# Antibody Fv substitutions against ribosomal protein uL23

Target, large ribosomal subunit protein uL23 from Gammaproteobacteria: MKTELYSIIKSPYLTEKVSSLMGESNQYAFKVDINATKLQVKKAIEGYFSVDVEDVNIIKVKGKTKRSRYRIRKKSDWKKAYVKLADGQSIEVTSE

Starting Fv, numbered sequentially along each chain: VH: EVQLQESGPGLVKPSETLSLTCTVSGFSVSIYGISWVRQPPGKGLEWLGVMSGRGNLYYNSVFKSRLTISKDNSKNQVSLKLSSVTAADTAVYYCARLNTATRSLDYWGQGTLVTVSS VL: DIVLTQSPDSLAVSLGERATINCRASESVDAFGFIFLHWFQQKPGQPPKLLIYRGSNRASGIPDRFSGSGSRTDFTLTISSLQAEDVAVYYCHQTYIGSSTFGGGTKVEIK

Backbone model:
Amino acid sequence: MKTELYSIIKSPYLTEKVSSLMGESNQYAFKVDINATKLQVKKAIEGYFSVDVEDVNIIKVKGKTKRSRYRIRKKSDWKKAYVKLADGQSIEVTSE
Amino acid sequence: EVQLQESGPGLVKPSETLSLTCTVSGFSVSIYGISWVRQPPGKGLEWLGVMSGRGNLYYNSVFKSRLTISKDNSKNQVSLKLSSVTAADTAVYYCARLNTATRSLDYWGQGTLVTVSS
Amino acid sequence: DIVLTQSPDSLAVSLGERATINCRASESVDAFGFIFLHWFQQKPGQPPKLLIYRGSNRASGIPDRFSGSGSRTDFTLTISSLQAEDVAVYYCHQTYIGSSTFGGGTKVEIK
């Protein structure tokens, strides 16, 4: 159960747009497993941080095609999850 | 200002149940988690468990069979019960606030000594 | 459960000299750029006081002579110039995955 939960979250996803969402609507973005469901993401975030997740929205992002010398390779598809926390709760996602 | 205060009987007989209450001010137990930590005299810190703001419970596996943590949001209190106590349960008992943003125990009560003696 | 092993059990350091305390975890206590390892100071008769959170961040009001470093399983607390008020027992603490544990503590004394 613990291993299953913690394989769901891959990394924080930080952009200027996401930083605005954190301040305006208490939402946080994460790169998640391609097979992640909303419920799995909710349980993983709640398990890591002991927070209350009010909502999860998942967007699948298609992998980019990249040329490298005489071959073409496609990066894997991945998922982005937007997680809204209960009022008064937060996660300090910036790293040192 | 954030404060935590442990209260309860200082003396408990063997085989009985140790019962403590953590009363907090300056924050809501419906938002922040409360951990219980104990320290036997002359020894190190032992984490017992935590009650999250929503009421999710996590226990130290060593104590799980004897430990109950509960809360009363209207009184801003979290309570600890440890059943079937022995002399080994003599310790200073602390409650501490779990900060969800950092996942650290940032504020602590002063602690209360509980002695298990026949 | 994740076991935290501190070394040394005690150390004596001259005033103004560097004190170094190590904490080793039995499995990684970081994930996705978040470190779940913290440091506490405890003086006799007092509750523990948070010094460092998330591996390297000083808590509010903590002097800059205290620093934390490390990742995954190996962590270090450093007191760059030991002061008399730094005589205490120091504990590492992990809050990874729902439950937590403390290290055994390191007693720091003036030589």

All structures and binding outcomes here were predicted computationally rather than measured.

## 1. Heavy-chain position 100

The first mutant changed T to S at heavy-chain position 100 (CDR-H3), where threonine lay against target V51 and hydrogen-bonded to the S90 backbone. Predicted affinity was essentially unchanged, and the starting design remained the running best. Serine kept the hydrogen bond but lost the V51 contact, suggesting that the threonine methyl contributed little.

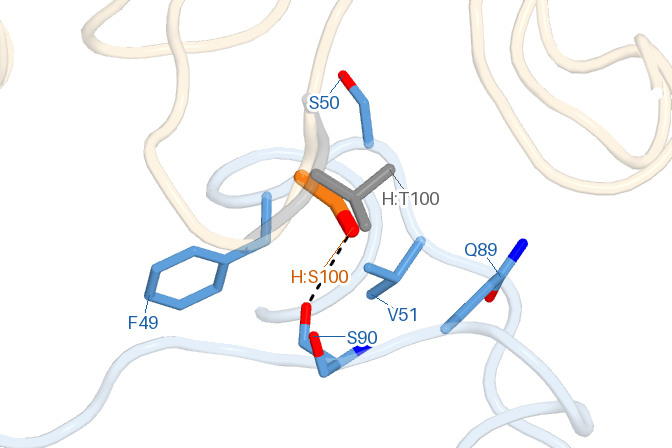
Heavy-chain T to S at position 100 near target V51 and S90, with the old side chain gray, the new one orange and target residues blue. Dashes in these pictures mark polar contacts in a single prediction; only those that persist from model to model count as bonds in the text.

## 2. Light-chain position 31

Light-chain A31 (CDR-L1), which rested against target Y48, became I. The mutant came out far behind in the prediction and was dropped. It could not be placed reliably on the target, possibly because a branched side chain was too large beside the tyrosine ring.

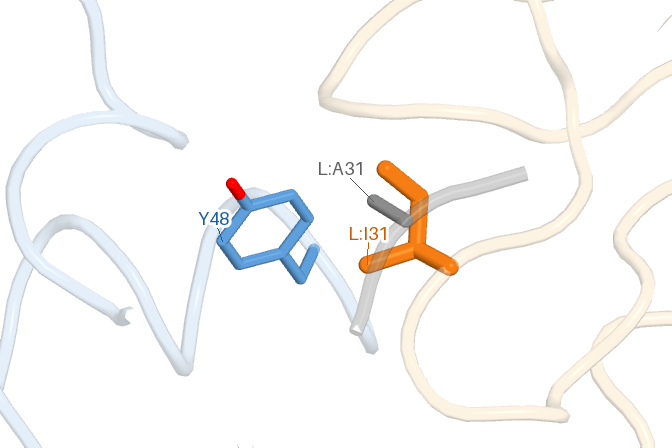
Light-chain A to I at position 31, with target Y48.

## 3. Heavy-chain 31; light-chain 54, 96 and 97

Heavy-chain I31 (CDR-H1), which contacted target G88 and hydrogen-bonded to Q89 through its backbone, became S. The light-chain substitutions were R to L at position 54 (CDR-L2), Y to M at 96 and I to R at 97 (both CDR-L3). The original residues had formed a salt bridge with target E92, touched Y48, and touched K2 and Y6, respectively.

Predicted affinity was far lower, and the set was discarded. No dependable complex emerged. Losing the salt bridge or bringing arginine near target K2 could each have contributed.

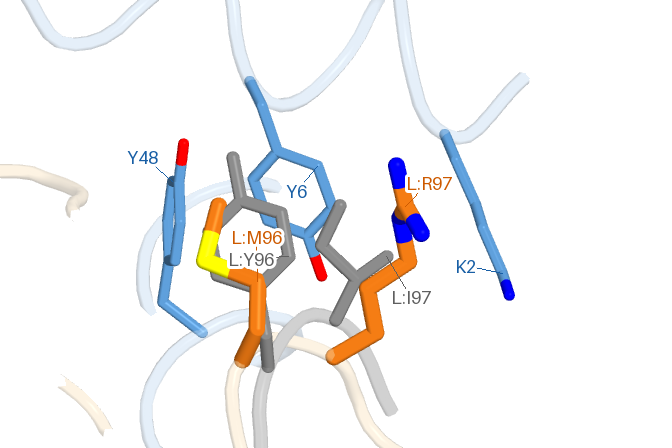
Light-chain I to R at position 97 and Y to M at 96, overlaid on the earlier pose with target K2, Y6 and Y48.

## 4. Light-chain position 32

Light-chain F32 (CDR-L1) sat among target I9, P12, Y48 and F49, and was changed to Y. This was predicted to impair binding severely, so phenylalanine stayed. The binding mode became uncertain. The added hydroxyl may have lacked room or a hydrogen-bonding partner in this largely nonpolar patch.

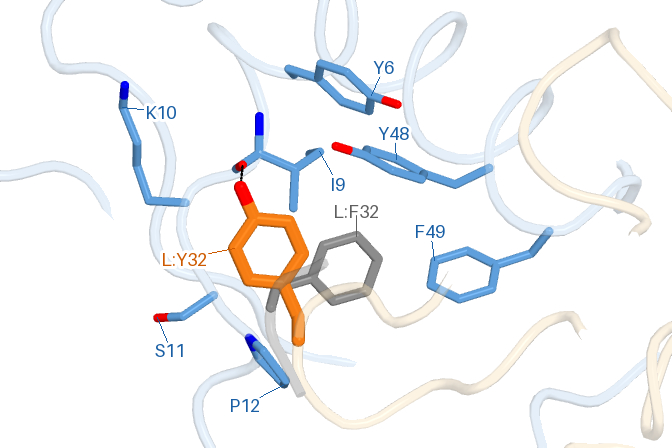
Light-chain F to Y at position 32, with target I9, P12, Y48 and F49.

## 5. Heavy-chain 54 and 98; light-chain 33

This mutant combined R to P at heavy-chain position 54 (CDR-H2), L to R at heavy-chain 98 (CDR-H3) and G to V at light-chain 33 (CDR-L1). The arginine had formed a salt bridge with target D52, although close to the like-charged K42. The leucine grazed S50, and the glycine had no consistent contact.

The combination fell far behind in the prediction and was not kept. Its placement was unresolved. Proline necessarily removed the salt bridge, and any of the substitutions might have distorted a loop.

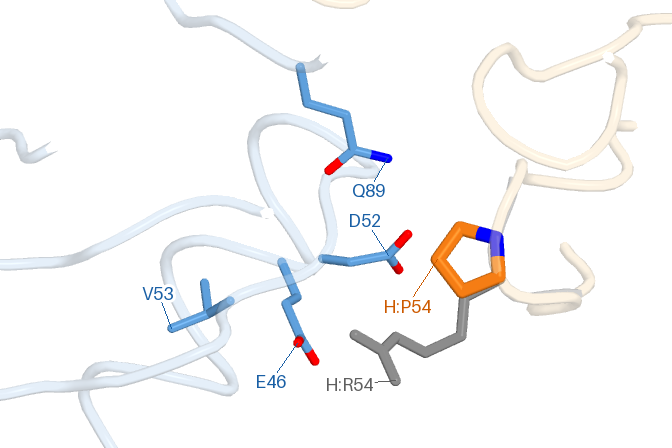
Heavy-chain R to P at position 54, overlaid on the earlier pose with target E46, D52 and Q89.

## 6. Heavy-chain 53, 58 and 99; light-chain 96

The heavy chain received G to A at position 53, Y to R at 58 (both CDR-H2) and N to E at 99, and the light chain Y to F at 96. G53 had brushed target D52, Y58 had brushed E46, G47 and S50, and N99 lacked a stable contact. Light-chain Y96 lay against target Y48.

Predicted affinity dropped sharply, leaving the running best unchanged. No reliable pose was obtained, and the mostly weak original contacts did not explain the loss.

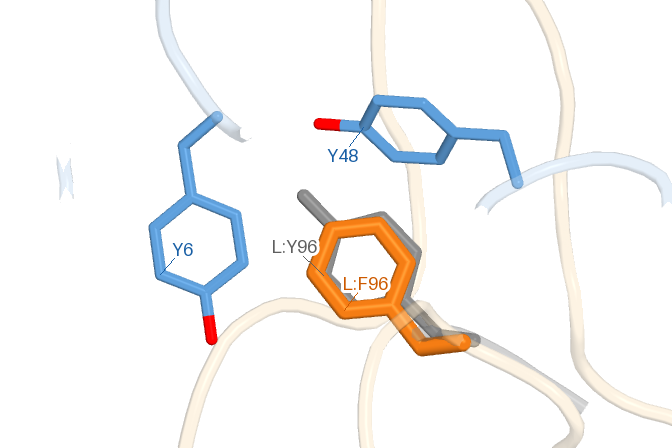
Light-chain Y to F at position 96, with target Y6 and Y48.

## 7. Heavy-chain 101 and 103; light-chain 53

In CDR-H3, the substitutions were A to P at heavy-chain position 101 and R to G at 103. A101 had contacted target S90 and I91, with backbone hydrogen bonds to S90 and E92. R103 had lain against Y48 and F49, hydrogen-bonding to S50 and the Y48 backbone. Light-chain framework residue Y53, which grazed target E92, became I.

The mutant came out ahead in the prediction and became the running best. P101 kept only the backbone bond to target E92, while G103 and I53 made no consistent contact. However, heavy-chain G53 and N56 gained hydrogen bonds to target D52, and heavy-chain R54 reached A86 and no longer lay near K42. The altered CDR-H3 may have let CDR-H2 settle more favorably, although no substitution could be credited individually.

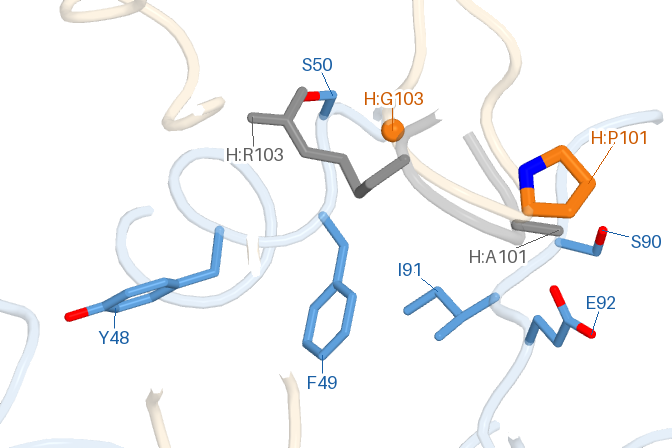
Heavy-chain A to P at position 101 and R to G at 103, with target Y48, F49, S50, S90, I91 and E92.

## 8. Heavy-chain 53 and 98; light-chain 27 and 54

Heavy-chain G53, whose backbone bonded to target D52, became L, and heavy-chain L98, now against target S50, became F. In the light chain, E to V at position 27 replaced a residue without stable contacts, and R to G at 54 replaced one that touched target E92 and bonded to its backbone.

Binding was predicted to be greatly impaired, and the mutant was set aside. Its position on the target was indeterminate. Crowding near D52 or S50 and loss of the arginine were all plausible causes.

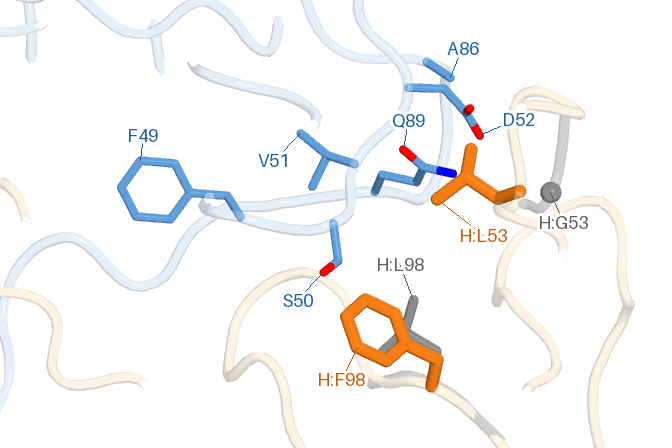
Heavy-chain G to L at position 53 and L to F at 98, overlaid on the earlier pose with target S50 and D52.

## 9. Light-chain position 53

The substitution I to Y at light-chain position 53 returned the original residue to a site where isoleucine had no persistent target contact. Predicted affinity was higher, making this the running best. Tyrosine lay against target E92 and hydrogen-bonded to it, which an aliphatic side chain cannot do. The gain in mutant 7 therefore probably came from one or both heavy-chain substitutions.

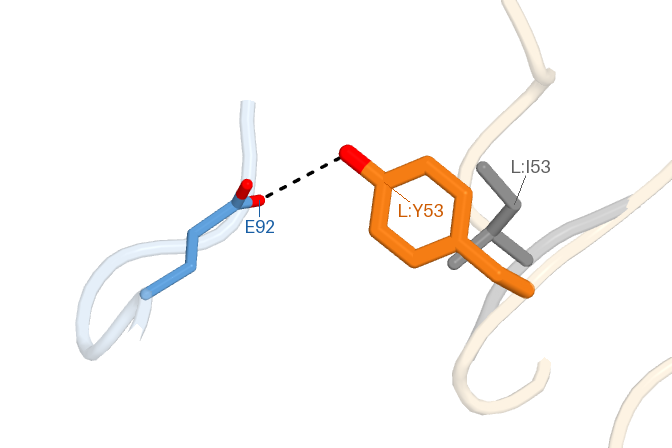
Light-chain I to Y at position 53, with target E92.

## 10. Heavy-chain 31 and 98; light-chain 54

The substitutions were I to T at heavy-chain position 31, L to S at heavy-chain 98 and R to N at light-chain 54. The original residues had engaged target G88 and Q89, S50, and F49 and the E92 backbone, respectively. The prediction put this mutant far behind, and it was not retained. No trustworthy complex was modelled. Shorter polar side chains may have left gaps, but their separate effects were unknown.

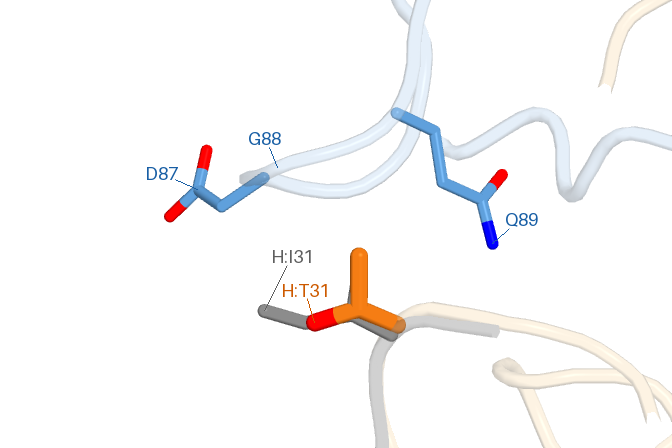
Heavy-chain I to T at position 31, overlaid on the earlier pose with target G88 and Q89.

## 11. Heavy-chain 98; light-chain 32 and 54

Heavy-chain L98, against target S50, became E. Light-chain F32, now touching target I9, K10, Y48 and F49, became T, and light-chain R54, beside target F49 and E92, became L. Predicted affinity was much lower, so none was carried forward. The pose was again uncertain. Burying a carboxylate, shrinking the side chain in the nonpolar patch or losing the bond to E92 might each have been costly.

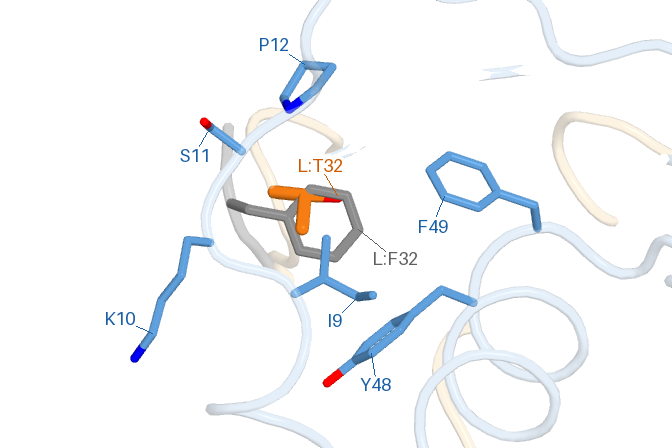
Light-chain F to T at position 32, overlaid on the earlier pose with target I9, K10, Y48 and F49.

## 12. Heavy-chain 53, 54 and 98

This heavy-chain mutant carried G to Y at position 53, R to N at 54 and L to T at 98. G53 and R54 had both bonded to target D52 through their backbones, R54 also touched A86, and L98 touched S50.

It came out far behind in the prediction and was discarded. Y53 and N54 each hydrogen-bonded to target D52, and Y53 reached Q89, but T98 only skimmed S50. Heavy-chain S52 and N56 lost their bonds to target D52, and heavy-chain I31 left G88. The new bonds apparently did not compensate for the disrupted network.

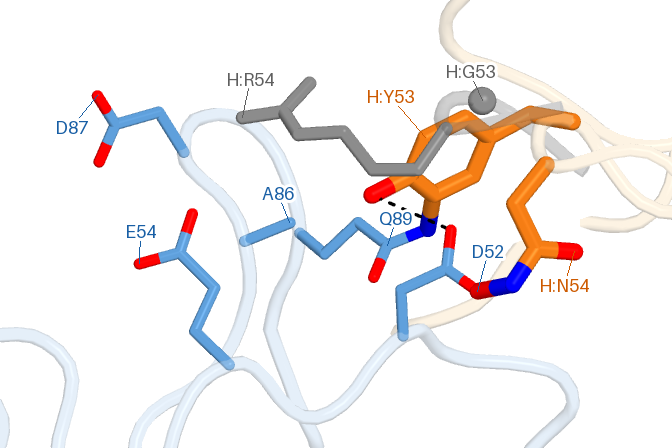
Heavy-chain G to Y at position 53 and R to N at 54, with target D52, A86 and Q89.

## 13. Heavy-chain 58; light-chain 32, 34 and 57

Heavy-chain Y58, which grazed target E46, became H. The light chain received F to L at position 32, F to D at 34 (CDR-L1) and N to M at 57 (CDR-L2). F32 had touched target I9, K10, Y48 and F49, F34 had touched P12, F49 and V93, and N57 had brushed S95 and E96.

The set was predicted to impair binding markedly and was dropped. L32 kept all its predecessor's partners except K10, whereas D34 only skimmed target F49 and E92. H58 and M57 made no consistent contact, although heavy-chain T100 regained its bond to the target S90 backbone. Lost nonpolar contact at position 34 was a likely contributor.

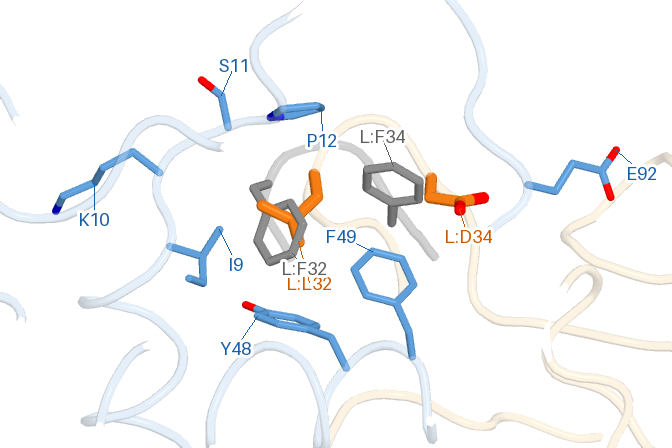
Light-chain F to L at position 32 and F to D at 34, with target I9, P12, Y48, F49 and E92.

## 14. Light-chain position 54

Light-chain R54, which lay against target F49 and bonded to the E92 backbone, was changed to Y alone. Predicted affinity was lower, and arginine was retained. Tyrosine only grazed both residues, while small contact gains and losses occurred elsewhere. A long, flexible, positively charged donor probably suited the surroundings of E92 better, consistent with the earlier mutants at this position.

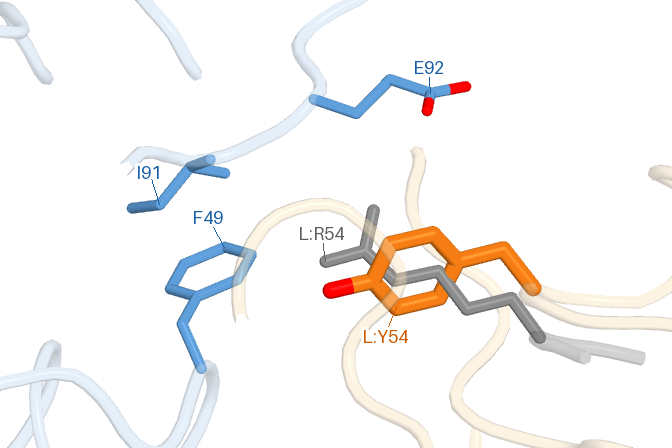
Light-chain R to Y at position 54, with target F49, I91 and E92.

## 15. Light-chain position 34

Here F to D at light-chain position 34 was made alone, replacing the ring that touched target P12, F49 and V93. The mutant came out behind in the prediction and was not kept. Aspartate made only marginal contact with F49 and T94, probably being too short and too polar for this surface. The loss was smaller than in mutant 13, implying that other substitutions had also contributed there.

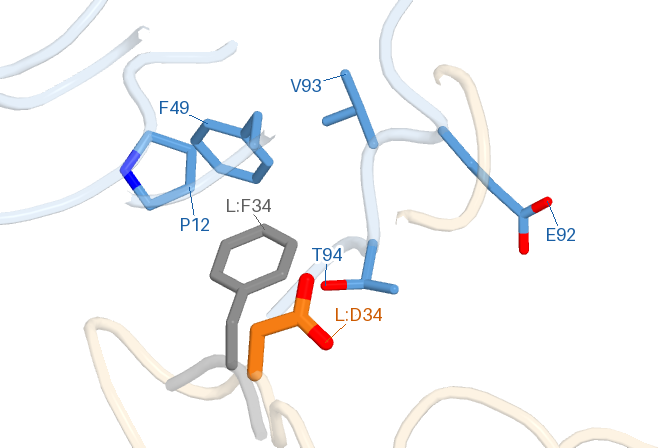
Light-chain F to D at position 34, with target P12, F49, V93 and T94.

## 16. Heavy-chain 31, 102 and 103; light-chain 32

The heavy-chain substitutions were I to T at position 31, T to L at 102 and G to M at 103. I31 had engaged target G88 and Q89, while T102 grazed E92 and G103 grazed F49. Light-chain F32, against target I9, K10, Y48 and F49, became I.

Together they were predicted to improve binding, and this mutant became the running best. T31 and I32 preserved their predecessors' contacts, M103 lay against target F49, and L102 had no stable partner. Heavy-chain T100 bonded to the target S90 backbone, and light-chain F34 and R54 gained contact with I91 and E92, respectively. Heavy-chain P101 lost its bond to E92, and light-chain A31 and F36 lost contact with Y48 and F49, respectively. Methionine may have helped by covering F49, but no substitution was isolated.

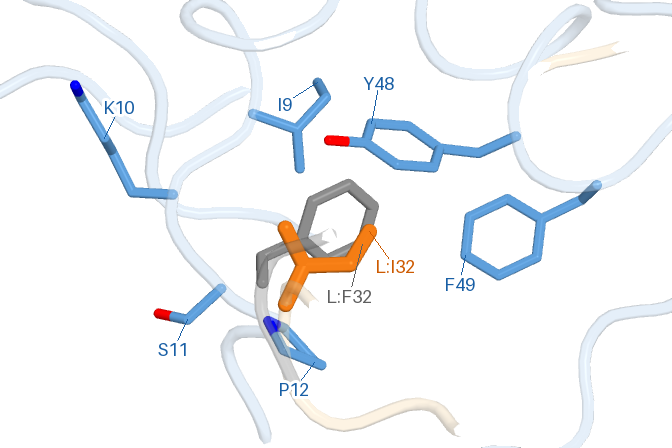
Light-chain F to I at position 32, with target I9, K10, Y48 and F49.

## Final design and target preferences

Mutant 16 was the best design overall, far ahead of the start in the prediction, with a moderately confident modelled interface. It differed from the start by heavy-chain T31, P101, L102 and M103 and light-chain I32.

Final sequence: VH: EVQLQESGPGLVKPSETLSLTCTVSGFSVSTYGISWVRQPPGKGLEWLGVMSGRGNLYYNSVFKSRLTISKDNSKNQVSLKLSSVTAADTAVYYCARLNTPLMSLDYWGQGTLVTVSS VL: DIVLTQSPDSLAVSLGERATINCRASESVDAIGFIFLHWFQQKPGQPPKLLIYRGSNRASGIPDRFSGSGSRTDFTLTISSLQAEDVAVYYCHQTYIGSSTFGGGTKVEIK

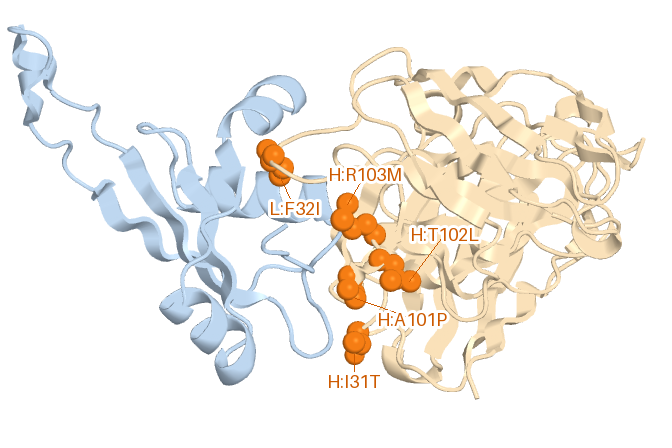
The final complex, with the target pale blue, the binder pale orange and side chains differing from the start as orange spheres.

The predictions favored nonpolar cover for the target's helical Y48 and F49 and nearby I9, P12 and I91. This came from light-chain I32 (F was also accommodated), F34, F36, Y96 and I97, and heavy-chain M103. Single substitutions argued against tyrosine at light-chain 32, aspartate at 34 and the bulk of isoleucine at 31.

The target's acidic loop residues favored polar partners. D52 was held by hydrogen bonds from heavy-chain S52, G53, R54 and N56. Near E92, the light chain favored arginine over tyrosine at position 54 and tyrosine over isoleucine at 53, although Y53 was not among the final contacts.

Heavy-chain 31 accepted I or T beside target G88 and Q89, and heavy-chain 100 accepted T or S as a hydroxyl donor to the S90 backbone. Every mutant replacing heavy-chain G53, R54 or L98 (against target S50) fell far behind in the prediction. Retaining these residues was therefore favored, although each was changed only in combination.